# Varying a nanobody against a DUF4286 family protein

The target is a DUF4286 family protein from Bacteroidota, or possibly one domain of it.

Target sequence: MILYNVTVSIDYDVHTNWLKWMKEVHVPNVLATGLFIENKIAKIHAEEEGGVSYSIQYLLKSWEDYHNYKKKFSLELQKEYHAAYGNKSVAFRTVLEILHHATT

The binder is a nanobody (VHH) with this starting sequence: QLQLVESGGGLVQAGGSMRLSCAASGSVSSTNTGWHRQAPGKQRELVAAILIDGNLYDDSVKGRFTISRDNTKNTVYLQMNSLKVEDTAVYYCARLVWDSDQYSFYWGQGTQVTVSS

Modelled complex:
Amino acid sequence: MILYNVTVSIDYDVHTNWLKWMKEVHVPNVLATGLFIENKIAKIHAEEEGGVSYSIQYLLKSWEDYHNYKKKFSLELQKEYHAAYGNKSVAFRTVLEILHHATT
Amino acid sequence: QLQLVESGGGLVQAGGSMRLSCAASGSVSSTNTGWHRQAPGKQRELVAAILIDGNLYDDSVKGRFTISRDNTKNTVYLQMNSLKVEDTAVYYCARLVWDSDQYSFYWGQGTQVTVSS
């Protein structure tokens, strides 16, 4: 399985509104592509001046689904994010291959 | 439980037009909705979606297909113009529902669209 991770540092004064918008608008729009099977948003607890950091995680079944997302939809959804919060945040995108997953 | 029922599929000549309908029953919050299709031997793929703040189309259908919604009838439409043989597939209506921080897709039974040359 493939984990598409976006690490965001969002300006402190808007981070609560950003989280609401992420849950209610942006994440649903990303999931509406049908390529993702799971989303998680996690707060990154770290000392940070002026910002709050989050990990936005999107799970895909395969590399094919990830490449389809990047080719077909990623640009438009990144434009949506930029229009809303691009100048109030910094984002770093990483793609991870999940090599082991255990549950109890 | 949300139920989705597709209608409007069938046989059409290449270059023709067809409109698919997806009626939803049950209580539903505001959610994303869309049309997916599955051609023989291929994976199901997104065709068009109504997003919360706009619409999204696969490049292969841009300019030919239009997704729309009638909230008074709780119905989503796919208008398909200038149909090609490559558009032959089973078309599925889908709805993304958010409930208590969990997202779930609900799928209709599908409607066959066959485009003959």

The site spans two helical stretches of the target. One runs from Lys23 to Thr33, includes nonpolar Val25, Pro28, Leu31 and Ala32, and leads into a loop at Gly34. The other, from Glu64 to Glu80, sets Phe73 among charged residues.

All structures and binding outcomes here are computed predictions, not measurements. Numbering is sequential along each chain and follows no antibody scheme. Every edit is in the nanobody, and each mutant is built on and compared with the reference, the best design so far.

## 1. p.Ile52Pro and p.Leu96Ile

Ile52, in CDR2, rests on target Val25 and Pro28, and its backbone hydrogen-bonds to Asn29. Leu96, in CDR3, touches target Pro28 and Leu31. With both replaced, predicted binding is essentially unchanged, so the starting design remains the reference.

Pro52 only grazes the target, while Ile96 keeps leucine's partners and adds target Ala32. Nanobody His36 gains a hydrogen bond to that alanine's backbone, but nanobody Glu45 loses its salt bridge to target Lys72. Gains and losses may cancel.

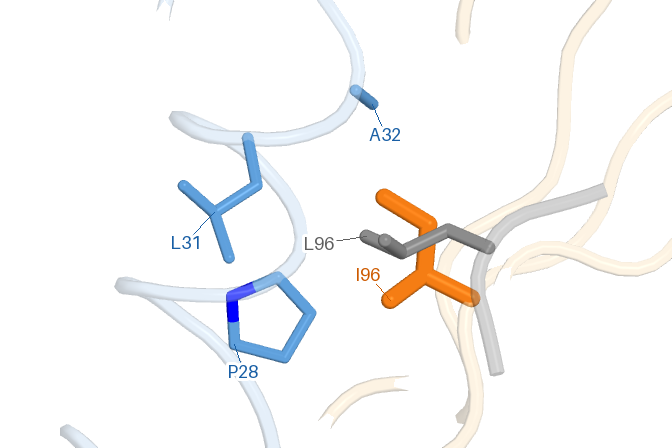
The p.Leu96Ile edit beside target Pro28, Leu31 and Ala32, with the old side chain gray, the new one orange and target residues blue. Here and below, any dashes link polar atoms that lie close in one sampled model; the description keeps to bonds found in a majority of the models.

## 2. p.Tyr103Phe

Tyr103, in CDR3, lies against target Val27, Pro28 and Leu31 and hydrogen-bonds to the Lys23 backbone. Removing its hydroxyl is predicted to be harmless, though the edit is not kept.

Phe103 loses the bond and the Val27 contact but still covers target Pro28 and Leu31, suggesting that the ring matters more than the hydroxyl.

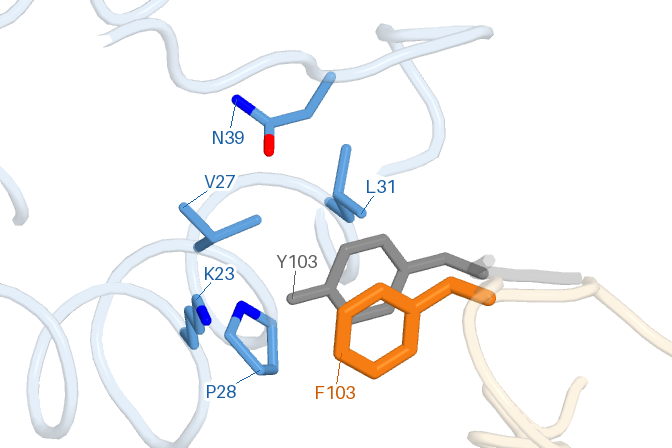
The p.Tyr103Phe edit with target Lys23, Val27, Pro28 and Leu31.

## 3. p.Leu51Tyr

Leu51, in CDR2, sits against target Asn29. The tyrosine mutant is a poorer predicted binder and is set aside.

It cannot be placed reliably on the target, so its contacts are unknown. The larger, rigid ring may not fit where leucine does.

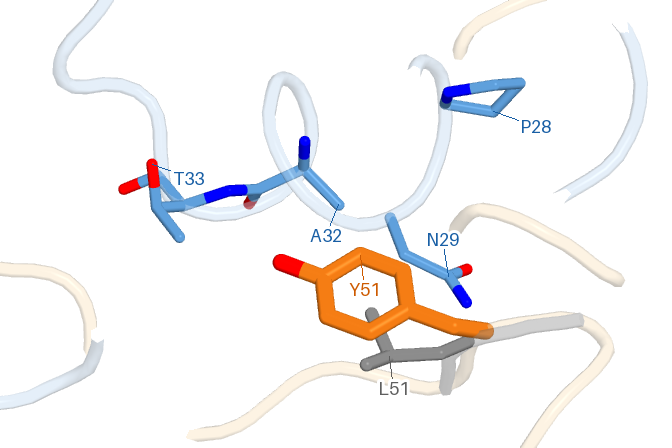
The p.Leu51Tyr edit laid onto the reference pose, near target Pro28, Asn29, Ala32 and Thr33.

## 4. p.Asn32Pro and p.Ile52Glu

Asn32, in CDR1, touches target Pro28 and Ala32 and hydrogen-bonds to the Pro28 backbone. Ile52 leans on target Val25 and Pro28. The modelled interaction gets much weaker, and neither edit is kept.

No dependable pose emerges. Proline cannot donate asparagine's hydrogen bond, and glutamate brings negative charge near target Glu24, so either could be responsible.

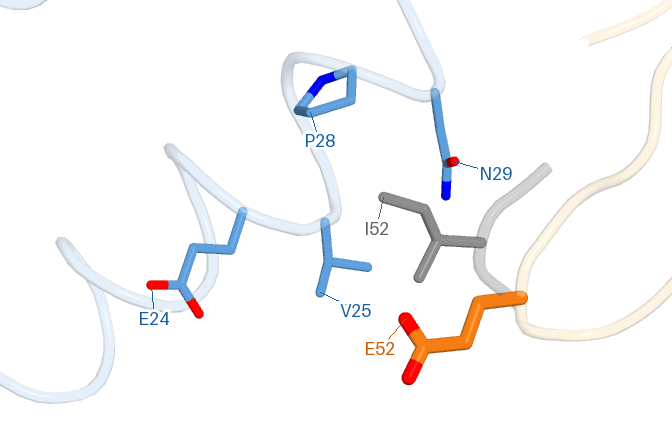
The p.Ile52Glu edit laid onto the reference pose, with target Glu24, Val25, Pro28 and Asn29.

## 5. p.Phe105Val

Phe105, in CDR3, covers target Leu31, Ala32 and Gly34, where the helix ends. Valine here is expected to hurt, so phenylalanine stays.

The mutant's placement is uncertain, but a short, branched side chain probably cannot span the patch that the ring covers.

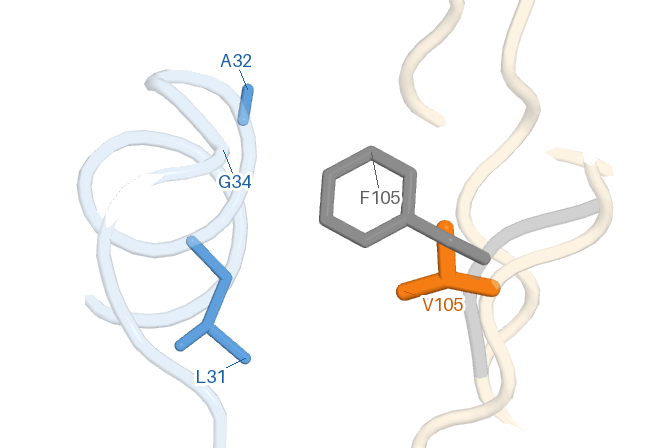
The p.Phe105Val edit beside target Leu31, Ala32 and Gly34.

## 6. p.Ile52Tyr and p.Leu56Asp

These CDR2 residues face different helices: Ile52 meets target Val25 and Pro28, and Leu56 meets target Phe73 and Glu76. Predicted binding is greatly reduced, and the reference stands.

The complex is too uncertain to read contacts from. Aspartate would put a negative charge beside an aromatic ring and a glutamate, and tyrosine may crowd the other helix. Their effects cannot be separated.

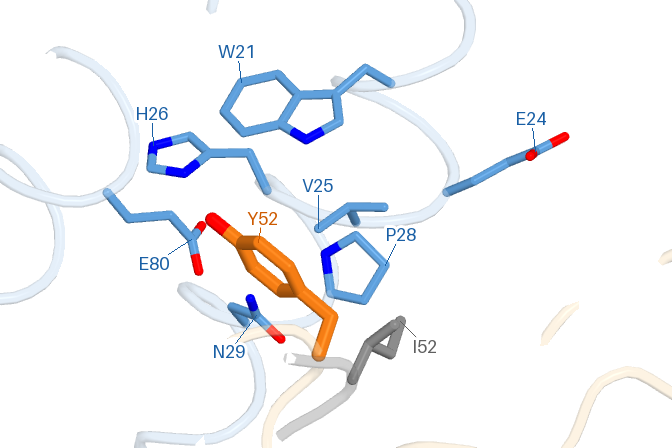
The p.Ile52Tyr edit laid onto the reference pose, among target residues including Glu24, Val25, Pro28 and Asn29.

## 7. p.Ile52Lys

Ile52, the neighbour of target Val25, Pro28 and Asn29, now changes alone. This mutant is a better predicted binder and becomes the reference.

Lys52 still touches target Val25 and adds a hydrogen bond to the Glu24 backbone. Lysine plausibly suits this spot because its hydrocarbon stem preserves some packing while its positive tip reaches a carbonyl in an acidic neighbourhood.

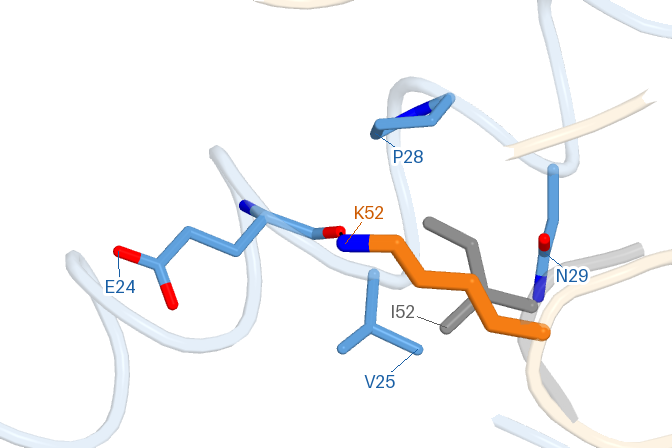
The p.Ile52Lys edit with target Glu24, Val25, Pro28 and Asn29.

## 8. p.Asn32Met and p.Tyr103Thr

In the new reference, Asn32 hydrogen-bonds to target Asn29 as well as the Pro28 backbone. Tyr103 still contacts target Lys23, Val27, Pro28 and Leu31. The pair is predicted to be very harmful and is dropped.

There is no trustworthy pose to inspect. Losing a polar side chain and an aromatic ring together may leave target Pro28 poorly covered.

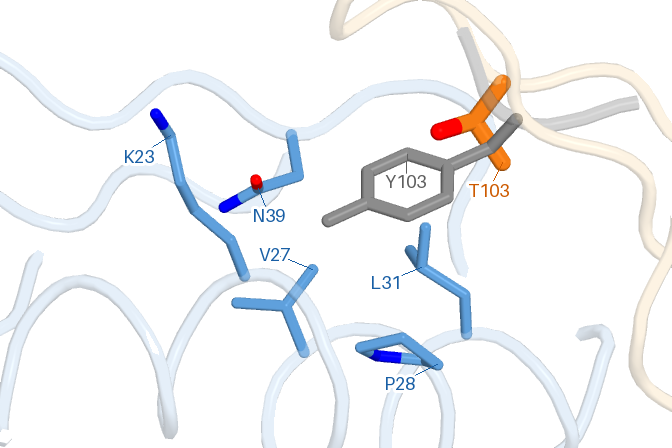
The p.Tyr103Thr edit near target Lys23, Val27, Pro28 and Leu31.

## 9. p.Asn32Met and p.Leu56Phe

Asn32 engages target Pro28, Asn29 and Ala32, while Leu56 lies against target Phe73 and Glu76. Replacing both makes the modelled interaction weaker, so the reference stays.

Met32 touches only target Ala32, without hydrogen bonds, and Phe56 retains only target Phe73. Either loss could explain the decline. The drop is smaller than in mutant 8, hinting that Thr103 carries its own cost there.

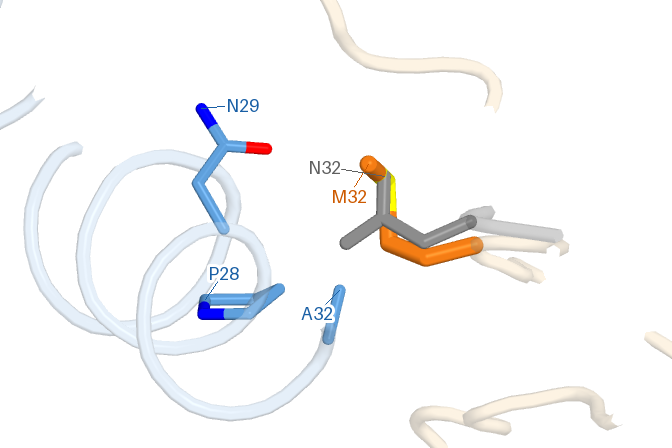
The p.Asn32Met edit beside target Pro28, Asn29 and Ala32.

## 10. p.Asp58Gly and p.Phe105Val

Asp58, in CDR2, forms a salt bridge with target Lys72, and Phe105 rests on target Leu31 and Ala32. This mutant is a far poorer predicted binder and is discarded.

Its pose is unresolved. Val105 alone does less predicted damage in mutant 5, so losing the salt bridge or loosening the backbone with glycine probably adds to the harm, although the two references differ.

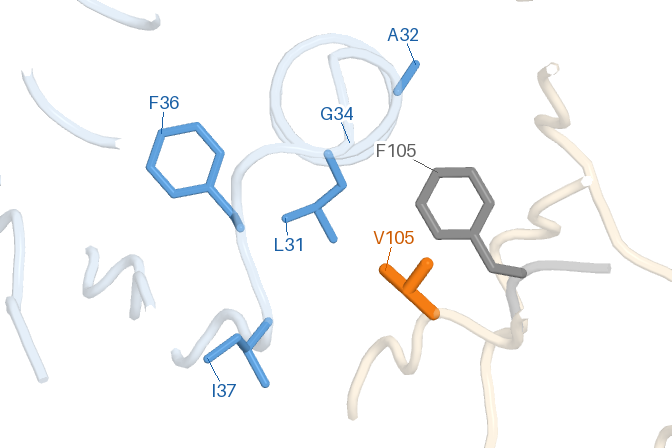
The p.Phe105Val edit with target Leu31, Ala32, Gly34, Phe36 and Ile37.

## 11. p.Asn32Lys

Asn32 touches target Ala32 and hydrogen-bonds to Asn29 and the Pro28 backbone. With lysine in its place, predicted binding is reduced, and the edit is not kept.

Lys32 still touches target Pro28 and bonds to Asn29, but the backbone bond and the Ala32 contact disappear. Positive charge apparently does not make up for them.

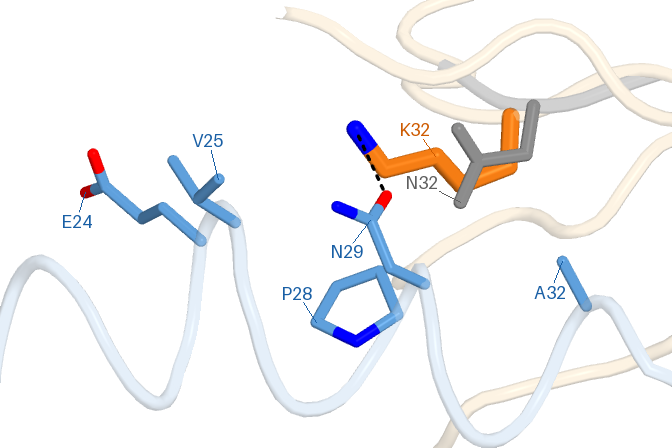
The p.Asn32Lys edit among target Glu24, Val25, Pro28, Asn29 and Ala32.

## 12. p.Leu96Met and p.Tyr103Trp

Leu96 and Tyr103 share target Pro28 and Leu31, and the tyrosine also reaches target Val27 and the Lys23 backbone. The modelled interaction stays about as strong, and the reference is retained.

Met96 adds target Ala32, while Trp103 keeps the Lys23 hydrogen bond but leaves Val27. Both positions seem to tolerate swaps that preserve their nonpolar or aromatic character.

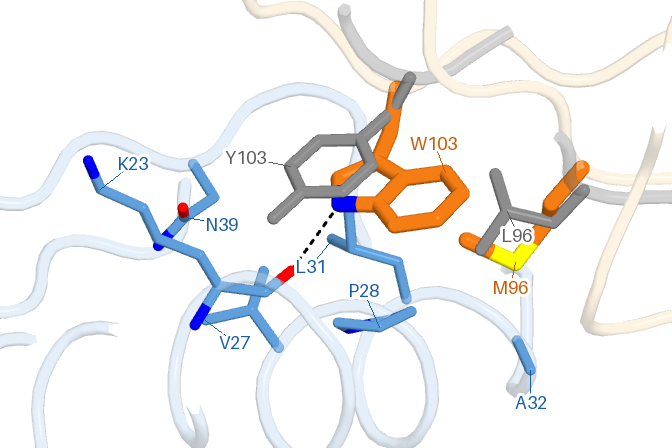
The p.Leu96Met and p.Tyr103Trp edits with target Lys23, Val27, Pro28, Leu31 and Ala32.

## 13. p.Asn32Arg and p.Tyr103Trp

Asn32 contacts target Pro28, Asn29 and Ala32, and Tyr103 contacts target Lys23, Val27, Pro28 and Leu31. Together these edits are expected to help, and both join Lys52 in the reference.

Arg32 keeps asparagine's partners but trades the Pro28 hydrogen bond for bonds to the backbone of target Glu24 and Val25. Trp103 touches just target Pro28 and Leu31. Arginine's long reach and multiple donors offer a likely explanation, but this mutant does not isolate either edit.

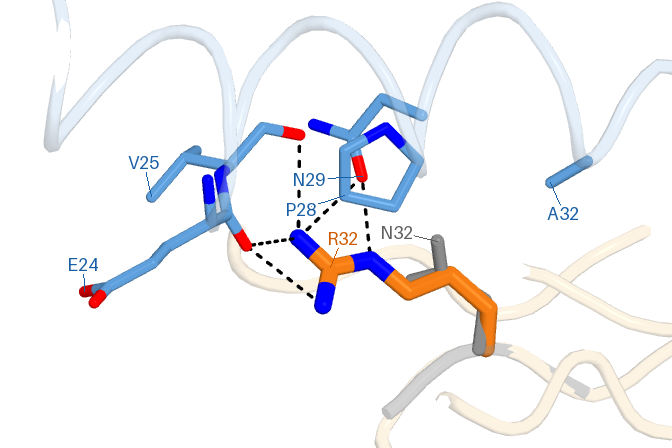
The p.Asn32Arg edit among target Glu24, Val25, Pro28, Asn29 and Ala32.

## 14. p.Arg32Thr

Arg32 lies over target Pro28 and Ala32 and hydrogen-bonds to Glu24, Val25 and Asn29. Shortening it to threonine is predicted to be harmful, so arginine stays.

Thr32 touches only target Pro28. Since Trp103 is unchanged, this supports a contribution from arginine itself, probably through bonds that threonine is too short to make.

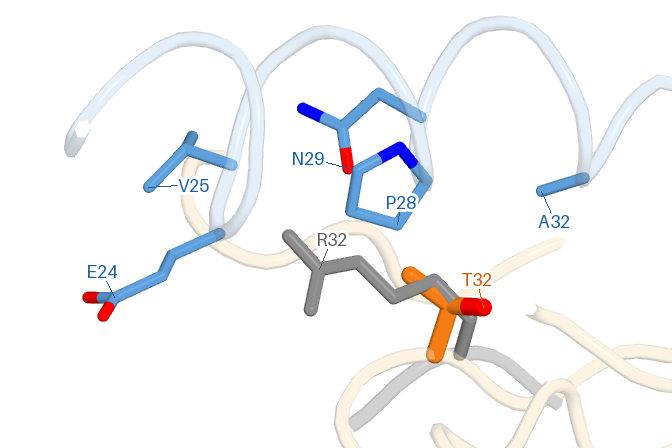
The p.Arg32Thr edit with target Glu24, Val25, Pro28, Asn29 and Ala32.

## 15. p.Gly54Phe

Gly54, in CDR2, has no consistent contact with the target. Predicted binding is improved with phenylalanine, and this mutant becomes the reference.

Phe54 rests against target Glu80. The ring probably covers surface that glycine leaves unused, since even a glutamate offers methylene groups to pack against.

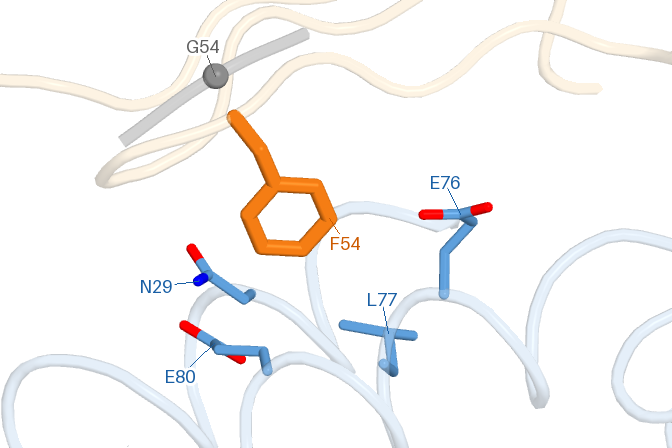
The p.Gly54Phe edit near target Asn29, Glu76, Leu77 and Glu80.

## 16. p.Arg32Lys

Arg32 now presses on target Pro28, Asn29 and Ala32, with its hydrogen bonds intact. Lysine, which carries the same charge, gives a poorer predicted binder and is not adopted.

Lys32 keeps the packing and the bond to target Asn29 but misses the Glu24 and Val25 backbone. Nanobody Lys52 also loses a backbone bond to target Asn29. Arginine's broad guanidinium group seems to bridge acceptors that a single amino group cannot.

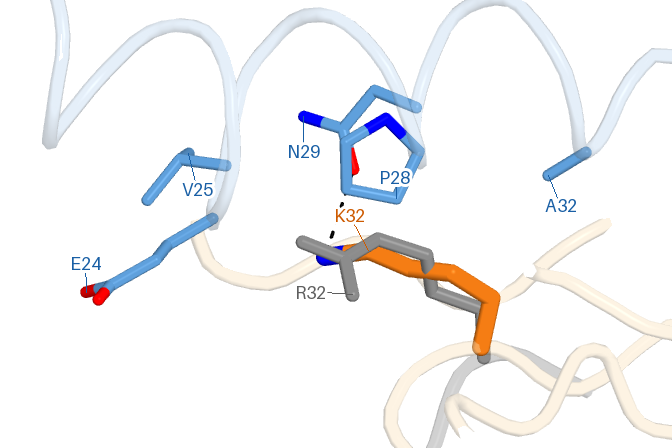
The p.Arg32Lys edit beside target Glu24, Val25, Pro28, Asn29 and Ala32.

## 17. p.Arg32Leu and p.Phe54Trp

Arg32 bonds to target Glu24, Val25 and Asn29, and Phe54 touches target Glu80. The modelled interaction gets weaker, and neither edit is carried forward.

Leu32 retains only target Pro28, whereas Trp54 meets target Glu76 and Leu77 and hydrogen-bonds to Glu80. Losing arginine's network may outweigh these additions, but tryptophan's effect alone is unknown.

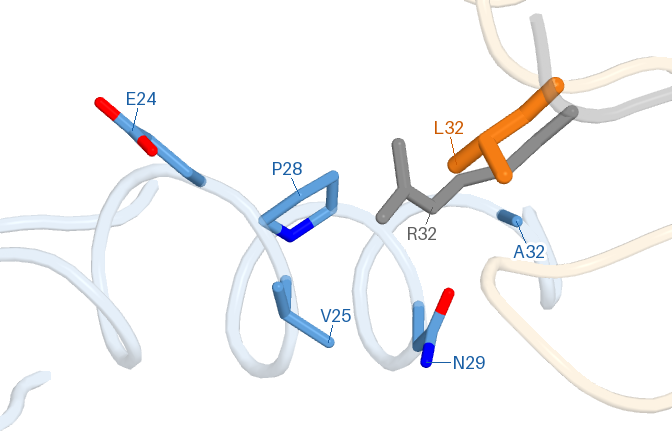
The p.Arg32Leu edit with target Glu24, Val25, Pro28, Asn29 and Ala32.

## 18. p.Leu51Pro and p.Phe105Leu

Leu51 touches target Asn29, and Phe105 spans target Leu31, Ala32 and Gly34. This pair is expected to hurt severely, so the reference holds.

Pro51 still meets target Asn29, but Leu105 reaches only Gly34. Nanobody Arg32 and Lys52 both lose their hold on target Val25, while nanobody His36 gains contacts and Gln43 changes partner. Reduced coverage, a loop distorted by proline, or both may shift the interface.

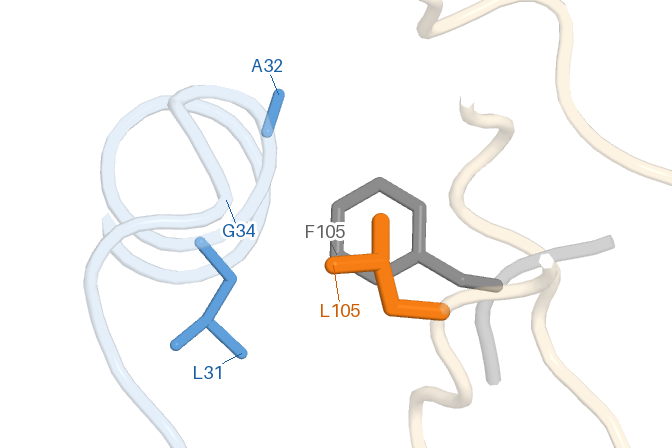
The p.Phe105Leu edit beside target Leu31, Ala32 and Gly34.

## The best design and what the target wants

Mutant 15 is the best overall. It carries p.Asn32Arg, p.Ile52Lys, p.Gly54Phe and p.Tyr103Trp, and is a far better predicted binder than the start, with a confidently modelled interface.

Final sequence: QLQLVESGGGLVQAGGSMRLSCAASGSVSSTRTGWHRQAPGKQRELVAAILKDFNLYDDSVKGRFTISRDNTKNTVYLQMNSLKVEDTAVYYCARLVWDSDQWSFYWGQGTQVTVSS

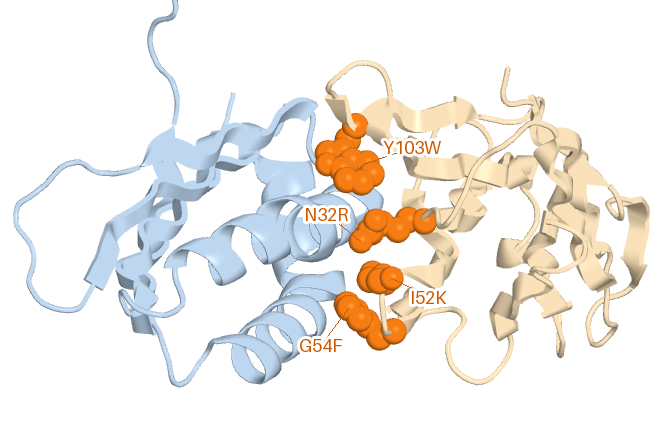
The final complex, with the target pale blue, the nanobody pale orange and side chains that differ from the start as orange spheres.

Along the target helix around Pro28, the predictions favor long hydrogen-bond donors beside nonpolar cover. Nanobody position 32 does best with arginine, which reaches target Asn29 and the Glu24 and Val25 backbone. Position 52 does best with lysine, against target Val25. Over target Pro28, Leu31 and Ala32, the favored nanobody residues are a nonpolar chain at 96, an aromatic ring at 103 and phenylalanine at 105.

On the other helix, the predictions favor nanobody Phe54 against target Glu80. The best design also keeps Leu46 and Leu56 on target Phe73, and Glu45 and Asp58 paired with target Lys72, though none of these four is tested alone.

The predictions argue against replacing nanobody Arg32, even with lysine, enlarging Leu51 to tyrosine or shrinking Phe105. Less certainly, because the evidence comes from paired edits, they disfavor acidic residues at 52 or 56, proline at 32 or 51, glycine at 58 and loss of the ring at 103.